A binder for this site on mycoredoxin has to deal with mixed chemistry. A helix and the neighbouring strands present nonpolar side chains, acidic residues and a lysine lie along the border, and some backbone groups are open to hydrogen bonding. Covering nonpolar surface is generally favourable, but any polar group that loses its water in the process needs a new partner.

Target sequence: MSNGIMMYSTTWCPDCRTAKRVFKEEQIAYTEIDIEKDESARDLVVKLNGGNQVVPTIVFPDGSMLAEPSAAVLKEKIASLR

Starting nanobody (VHH): QVQLQESGGGLVQAGGSLRLSCAASGNTAYIQFMGWYRQAPGKERELVAGILNGINLVYADSVKGRFTISRDNAKNTVYLQMNSLKPEDTAVYYCAVLRLPGEDSDEAYFYWGQGTQVTVSS

Folding the sequences together gives this model.
Amino acid sequence: MSNGIMMYSTTWCPDCRTAKRVFKEEQIAYTEIDIEKDESARDLVVKLNGGNQVVPTIVFPDGSMLAEPSAAVLKEKIASLR
Amino acid sequence: QVQLQESGGGLVQAGGSLRLSCAASGNTAYIQFMGWYRQAPGKERELVAGILNGINLVYADSVKGRFTISRDNAKNTVYLQMNSLKPEDTAVYYCAVLRLPGEDSDEAYFYWGQGTQVTVSS
């Protein structure tokens, strides 16, 4: 589904790779914005995380957010949305 | 494509109030963020306030407690109530929408209004 999960990321981001793997394993579509290429998105991510540039920052359709989640936490969150 | 129509800016004395509004039209499906950024002369555009997924409120630290953002879901409209205005709030305020990909775009994209001037005199 094209309206759902947004992942704010950077190109060189090990935790982002972990999140992408989980999304692939769970067959979950998501949209990605590279905050190194979009200053307005970067400023939003910084404000969402109390002044820190935290990637990945993942925003879900229910309005909840996870910052740098472990694979286990992310899988649990995905399961809760099913 | 999203079109944004802003209103409510102007000149006000320090301590005064203004209310900005921004209505989105066109392809308004899948709006993830809607709110305001501002840009003062010689400075970078910065986030002021917004609503993420229609639920989560975001504020810059410099405006917390003075500015209130709200939404009219039926009209795809957000409002910024700006109280206790200070000269440092002087800037062009831009309505911003971040829309997720849809039929007319394969990428998430920020859409911007034309900007409305807010000037706070001492």

Residues are numbered sequentially along each chain, without an antibody numbering scheme. All structures and outcomes here are computed predictions about the interface, and none is measured.

At the start, the binder's CDR1 meets target M6, Y8 and L44, while CDR2 lies against target L48, V59, F60 and G63. CDR3 stretches from target G4 and T31 to D38, S40 and A41, and the framework leans on the helix. Each design makes one swap in the binder and is compared with the incumbent, the best design so far.

## Design 1: N53K

N53K, in CDR2, brings a large predicted loss. The asparagine hydrogen-bonds to the backbone of target F60, whereas with lysine the complex cannot be placed reliably. A long, charged side chain may be hard to accommodate so close to the target's backbone. The starting design remains the incumbent.

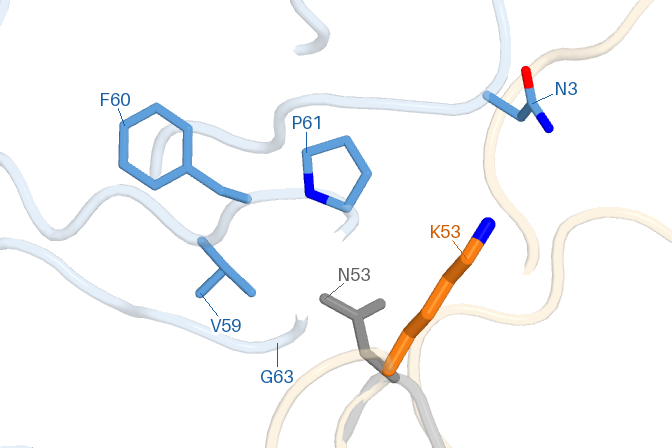
N53K near target V59, F60 and G63, with the variant laid onto the earlier pose, the old side chain gray, the new one orange and target residues blue. Throughout, dashed lines are the polar contacts of just the one model drawn; the text follows the consensus of the predictions, so the two can differ.

## Design 2: V58M

With V58M in CDR2, the design ranks worse. Valine rests against L44 on the target helix, and the methionine variant has no dependable pose. Both residues are nonpolar, so shape is the likelier issue: a compact, branched group may fit where a longer, flexible one does not. Valine stays.

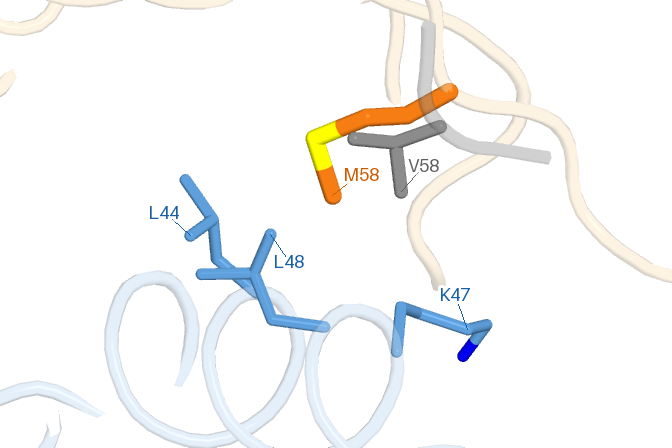
V58M beside target L44, K47 and L48.

## Design 3: Y30H

The CDR1 swap Y30H leaves the ranking about the same. Tyrosine only grazes target S2 and N3, and histidine grazes just N3. Such a peripheral position probably contributes little with either ring, and the incumbent keeps Y30.

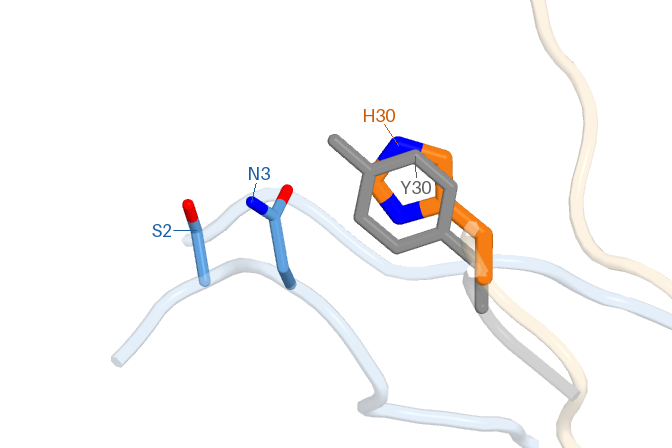
Y30H beside target S2 and N3.

## Design 4: Q32H

The modelled interface improves with Q32H, also in CDR1. Glutamine packs against target M6 and hydrogen-bonds to target Y8. Histidine does both and also reaches target V59. Its ring offers a flat face for packing and nitrogens for hydrogen bonding, which plausibly suits a spot where a tyrosine hydroxyl sits among nonpolar side chains. This design becomes the incumbent.

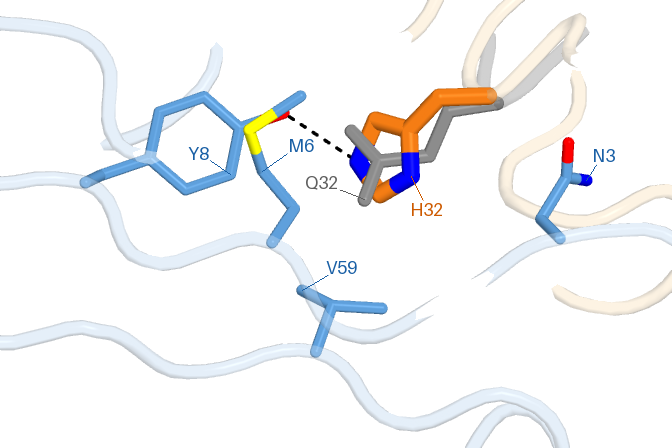
Q32H with target M6, Y8 and V59.

## Design 5: L98F

For L98F, in CDR3, the predicted effect is strongly negative. In the incumbent, leucine nestles against target M6, Y8 and I33, but phenylalanine yields no trustworthy arrangement of the complex. The rigid ring may be too bulky or the wrong shape for this patch. L98 is retained.

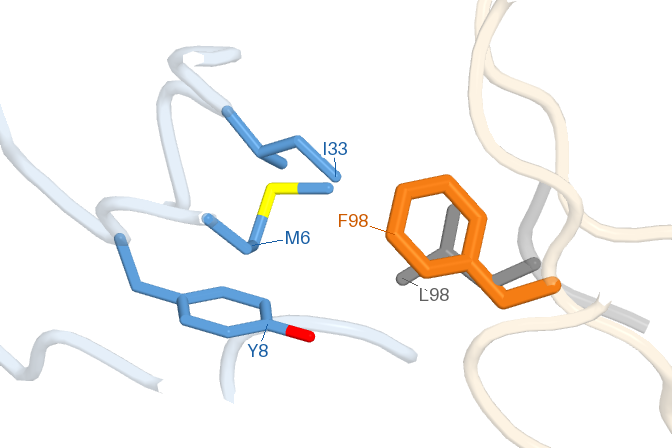
L98F with target M6, Y8 and I33.

## Design 6: L98E

L98E ranks far worse than the incumbent. Leucine's packing with target M6, Y8 and I33 gives way to an uncertain pose. Glutamate would bring a charge onto a largely nonpolar surface, with acidic target D38 nearby. Taken with the phenylalanine result, this suggests that the position needs both nonpolar character and a suitable shape, so leucine stays.

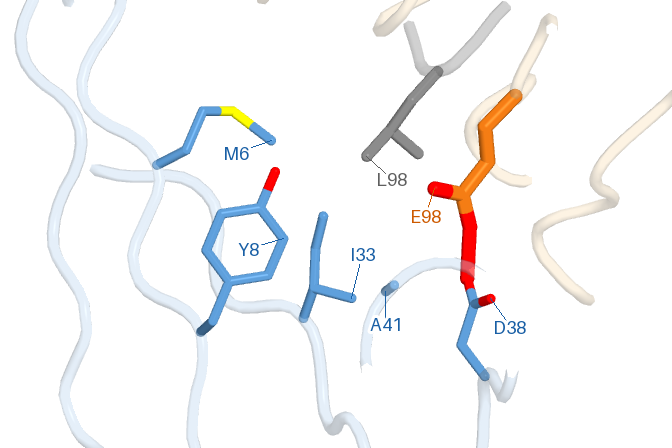
L98E among target M6, Y8, I33, D38 and A41.

## Design 7: F33P

The modelled interface deteriorates sharply with F33P in CDR1. Phenylalanine lies against target L44, while the proline variant cannot be positioned with confidence. Proline removes the aromatic surface and also constrains the backbone next to binder H32, and either change could matter. The swap is dropped.

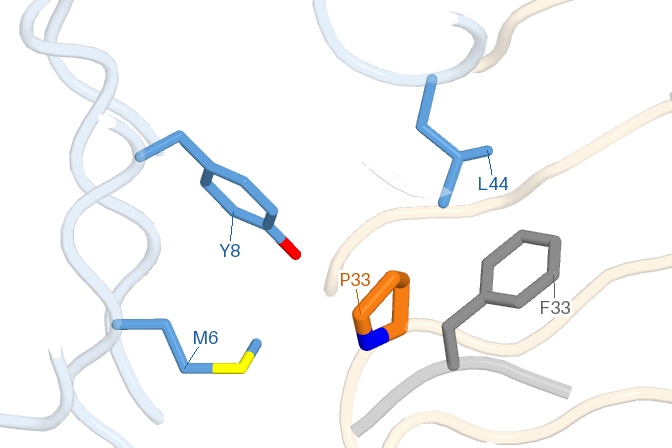
F33P with target M6, Y8 and L44.

## Design 8: F33S

F33S gives a large predicted loss. Small, polar serine is a poor substitute for a ring that covers target L44, and no reliable pose emerges. Serine lacks proline's backbone constraint, so the simplest reading of both swaps is that the large nonpolar side chain itself matters. The incumbent keeps F33.

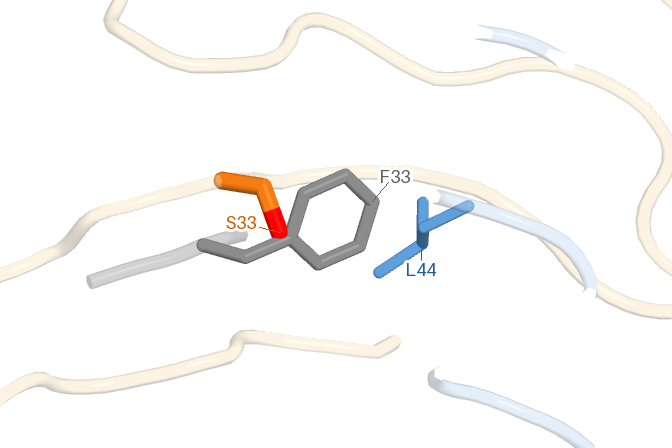
F33S beside target L44.

## Design 9: N53G

The predicted effect of N53G in CDR2 is positive. The hydrogen bond to the backbone of target F60 disappears, and glycine only brushes target V59 and G63. Elsewhere, binder I55 gains packing against target G63, while binder L52 loses its contact with V59.

Glycine may let the loop settle more comfortably against the target, repaying the missing bond. A shortage of room here would also fit the lysine result. G53 joins H32 in the new incumbent.

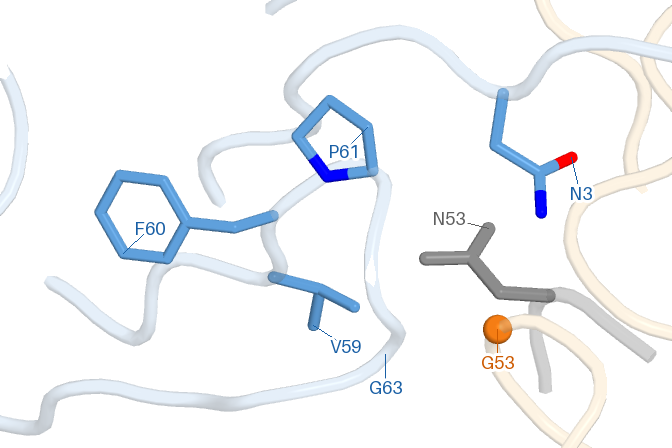
N53G near target V59, F60 and G63.

## Design 10: S105I

With S105I in CDR3, the design ranks better. Neither serine nor isoleucine makes a lasting contact with the target, but binder A108 now packs against target I33. The effect therefore seems indirect, perhaps through a change in how the loop sits, although the contacts do not show how. I105 is carried forward with H32 and G53.

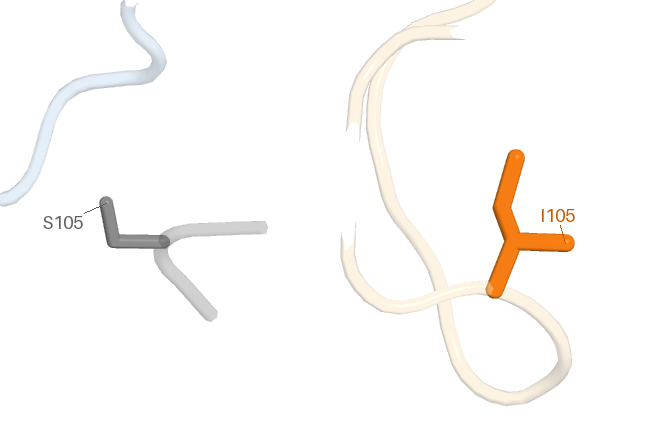
S105I, with the old binder laid onto the new pose and no target residue close enough to draw.

## Design 11: N56R

N56R, in CDR2, produces a predicted loss. In the incumbent, asparagine hydrogen-bonds to the backbone of target G63 and packs against target M65. Arginine keeps the bond but gives up the packing. Binder V58 also loses target K47, and binder L98 and A108 both lose target I33. The longer side chain may nudge the whole binder out of its close fit. N56 stays.

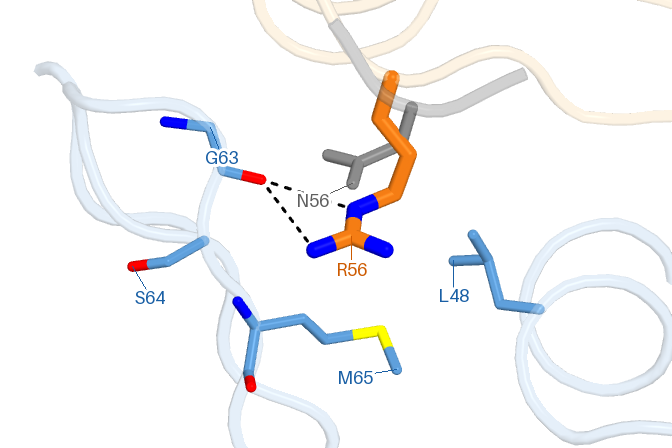
N56R with target L48, G63, S64 and M65.

## Design 12: G53N

When G53N returns asparagine to CDR2, now with I105 present, the modelled interface deteriorates. Glycine's light touch on target V59 and G63 is replaced by the hydrogen bond to the F60 backbone. However, binder I55, N56 and A60 lose their packing with target G63, M65 and K47, respectively. The bond appears to be worth less than the surrounding fit, and glycine is kept.

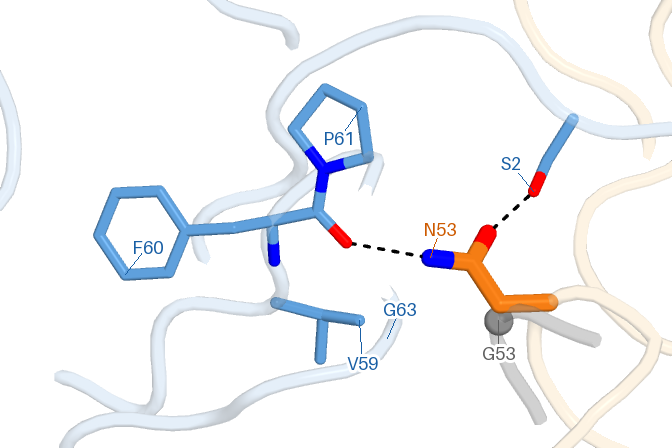
G53N near target V59, F60 and G63.

## Design 13: F110S

The CDR3 swap F110S ranks far worse. Phenylalanine covers target D38, S40 and A41 at the start of the helix, and with serine the binder's placement becomes uncertain. Although this patch is partly polar, it seems to reward a broad packing surface that a small hydroxyl side chain cannot supply. F110 remains.

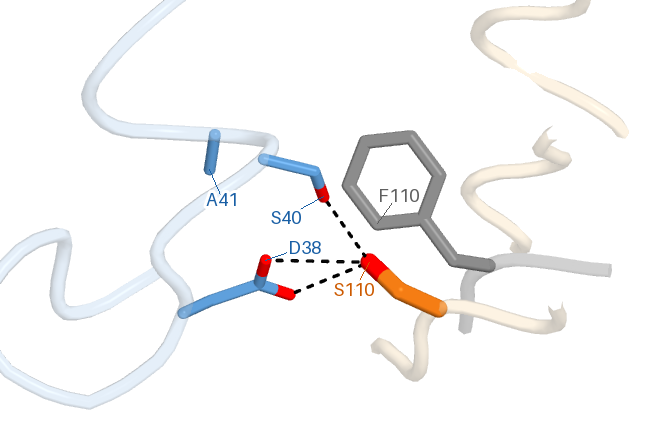
F110S with target D38, S40 and A41.

## Design 14: Y59R

Y59R, in CDR2, has a strongly negative predicted effect. Tyrosine makes only glancing contact with target K47, and arginine has no persistent target partner. Farther away, binder L98 and A108 lose their packing with target I33. The local contacts do not explain so large a change; tyrosine may help support the binder's own structure. The swap is set aside.

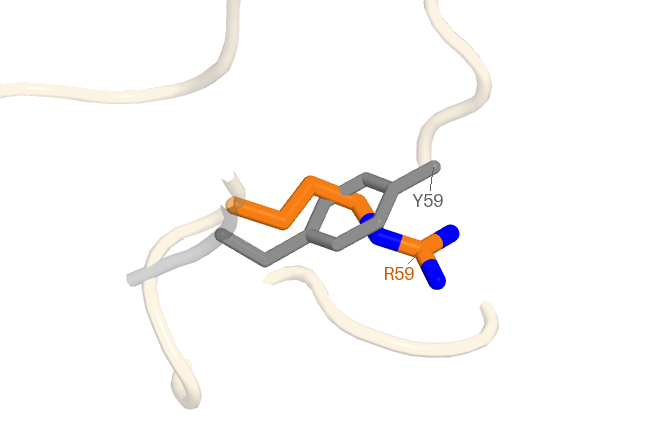
Y59R, with no target residue close enough to draw.

## Design 15: Y59L

With Y59L, the predicted loss is large. Leucine gives up tyrosine's faint contact with target K47, while binder N56 loses target M65 and binder L98 loses target M6. Because leucine is neutral, arginine's charge cannot account for both results. A structural role for the tyrosine would fit both, though it remains an inference. Y59 stays.

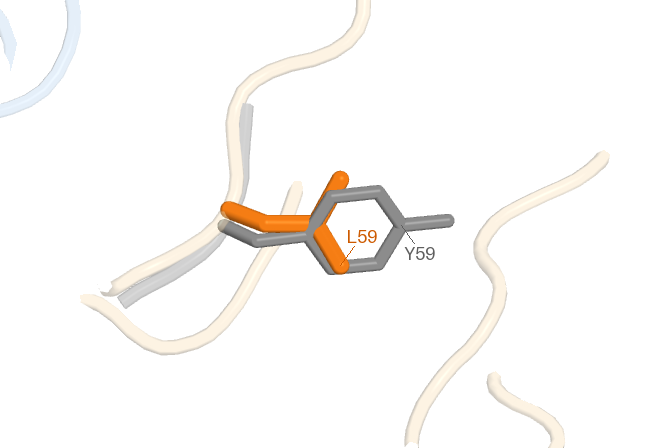
Y59L, with no target residue near enough to be shown.

## Design 16: L52E

The modelled interface deteriorates severely with L52E in CDR2. In the incumbent, leucine touches target L48 and is again in contact with target V59, spanning helix and strand. The glutamate variant has no well-defined pose. Pressing a carboxylate against these hydrocarbon side chains would probably strip away its water without compensation. Leucine is retained.

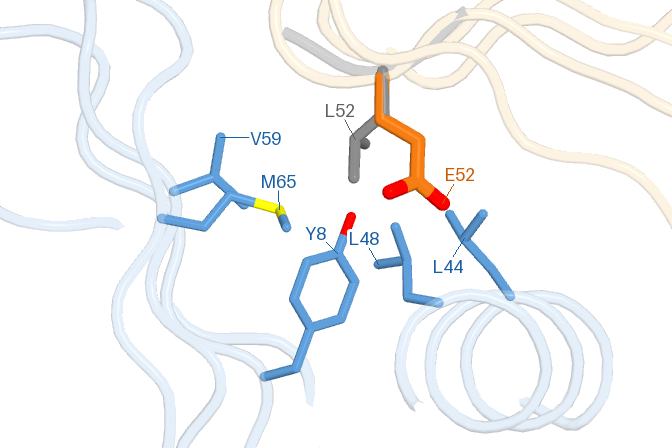
L52E near target L44, L48 and V59, with the variant laid onto the earlier design's pose.

## Design 17: L98F

Made in CDR3 with G53 and I105 now in place, L98F ranks far worse. This time a pose is available, and phenylalanine touches the same target residues as leucine: M6, Y8 and I33. Binder A108, however, loses I33. The ring may displace the neighbouring part of the loop, so an unchanged set of partners need not mean an equally good fit. The incumbent stands.

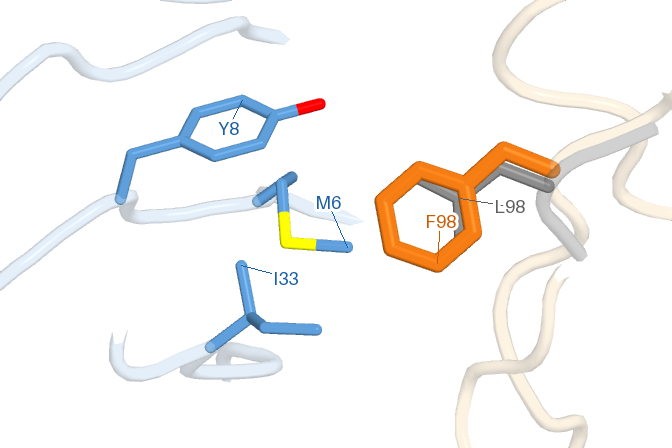
L98F against target M6, Y8 and I33.

## Design 18: F110M

For F110M, in CDR3, the predicted effect is strongly negative. Where phenylalanine spans target D38, S40 and A41, methionine reaches only S40, and binder L98 also loses target M6. Together with the serine result, this suggests that the ring's breadth and rigidity matter, and that being nonpolar is not enough. F110 is kept.

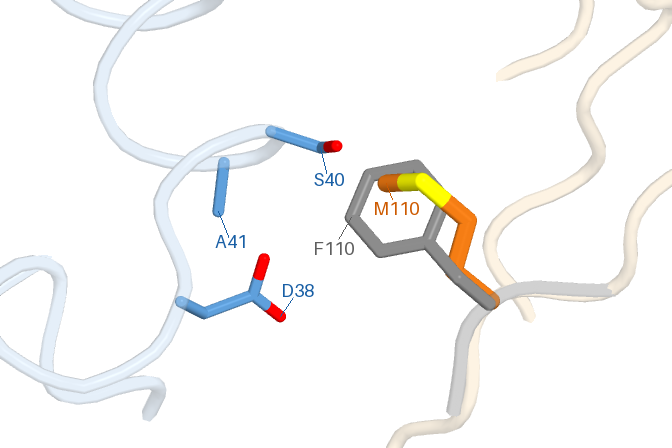
F110M with target D38, S40 and A41.

## What this target wants

The best design overall is design 10, which carries Q32H, N53G and S105I. It ranks far better than the start and has a confidently predicted interface.

Final sequence: QVQLQESGGGLVQAGGSLRLSCAASGNTAYIHFMGWYRQAPGKERELVAGILGGINLVYADSVKGRFTISRDNAKNTVYLQMNSLKPEDTAVYYCAVLRLPGEDIDEAYFYWGQGTQVTVSS

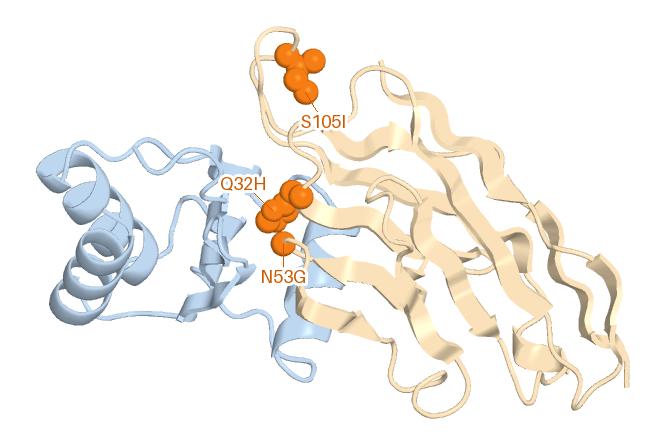
The whole final complex, with the target pale blue, the binder pale orange and side chains that differ from the start as orange spheres.

The predictions favor nonpolar side chains of well-matched shape at the centre of the interface. On the binder, that means phenylalanine at 33 over target L44, leucine at 52 against target L48 and V59, compact valine at 58 along the helix, and leucine at 98 on target M6, Y8 and I33. A broad ring at 110 suits target D38, S40 and A41. Binder Y37, L47, L100, P101 and W112 also make contact, but their preferences are untested.

Polar residues are favored where they both hydrogen-bond and pack, as binder H32 does with target Y8, M6 and V59, and binder N56 with target G63 and M65. Glycine at 53 is preferred even at the cost of a hydrogen bond. Tyrosine at 59 and isoleucine at 105 appear to help indirectly, while position 30 accepts either ring tried.

The predictions argue against charges at binder positions 52 and 98, long basic side chains at 53 and 56, extra bulk at 58 and 98, and removal of the aromatic rings at 33, 59 and 110.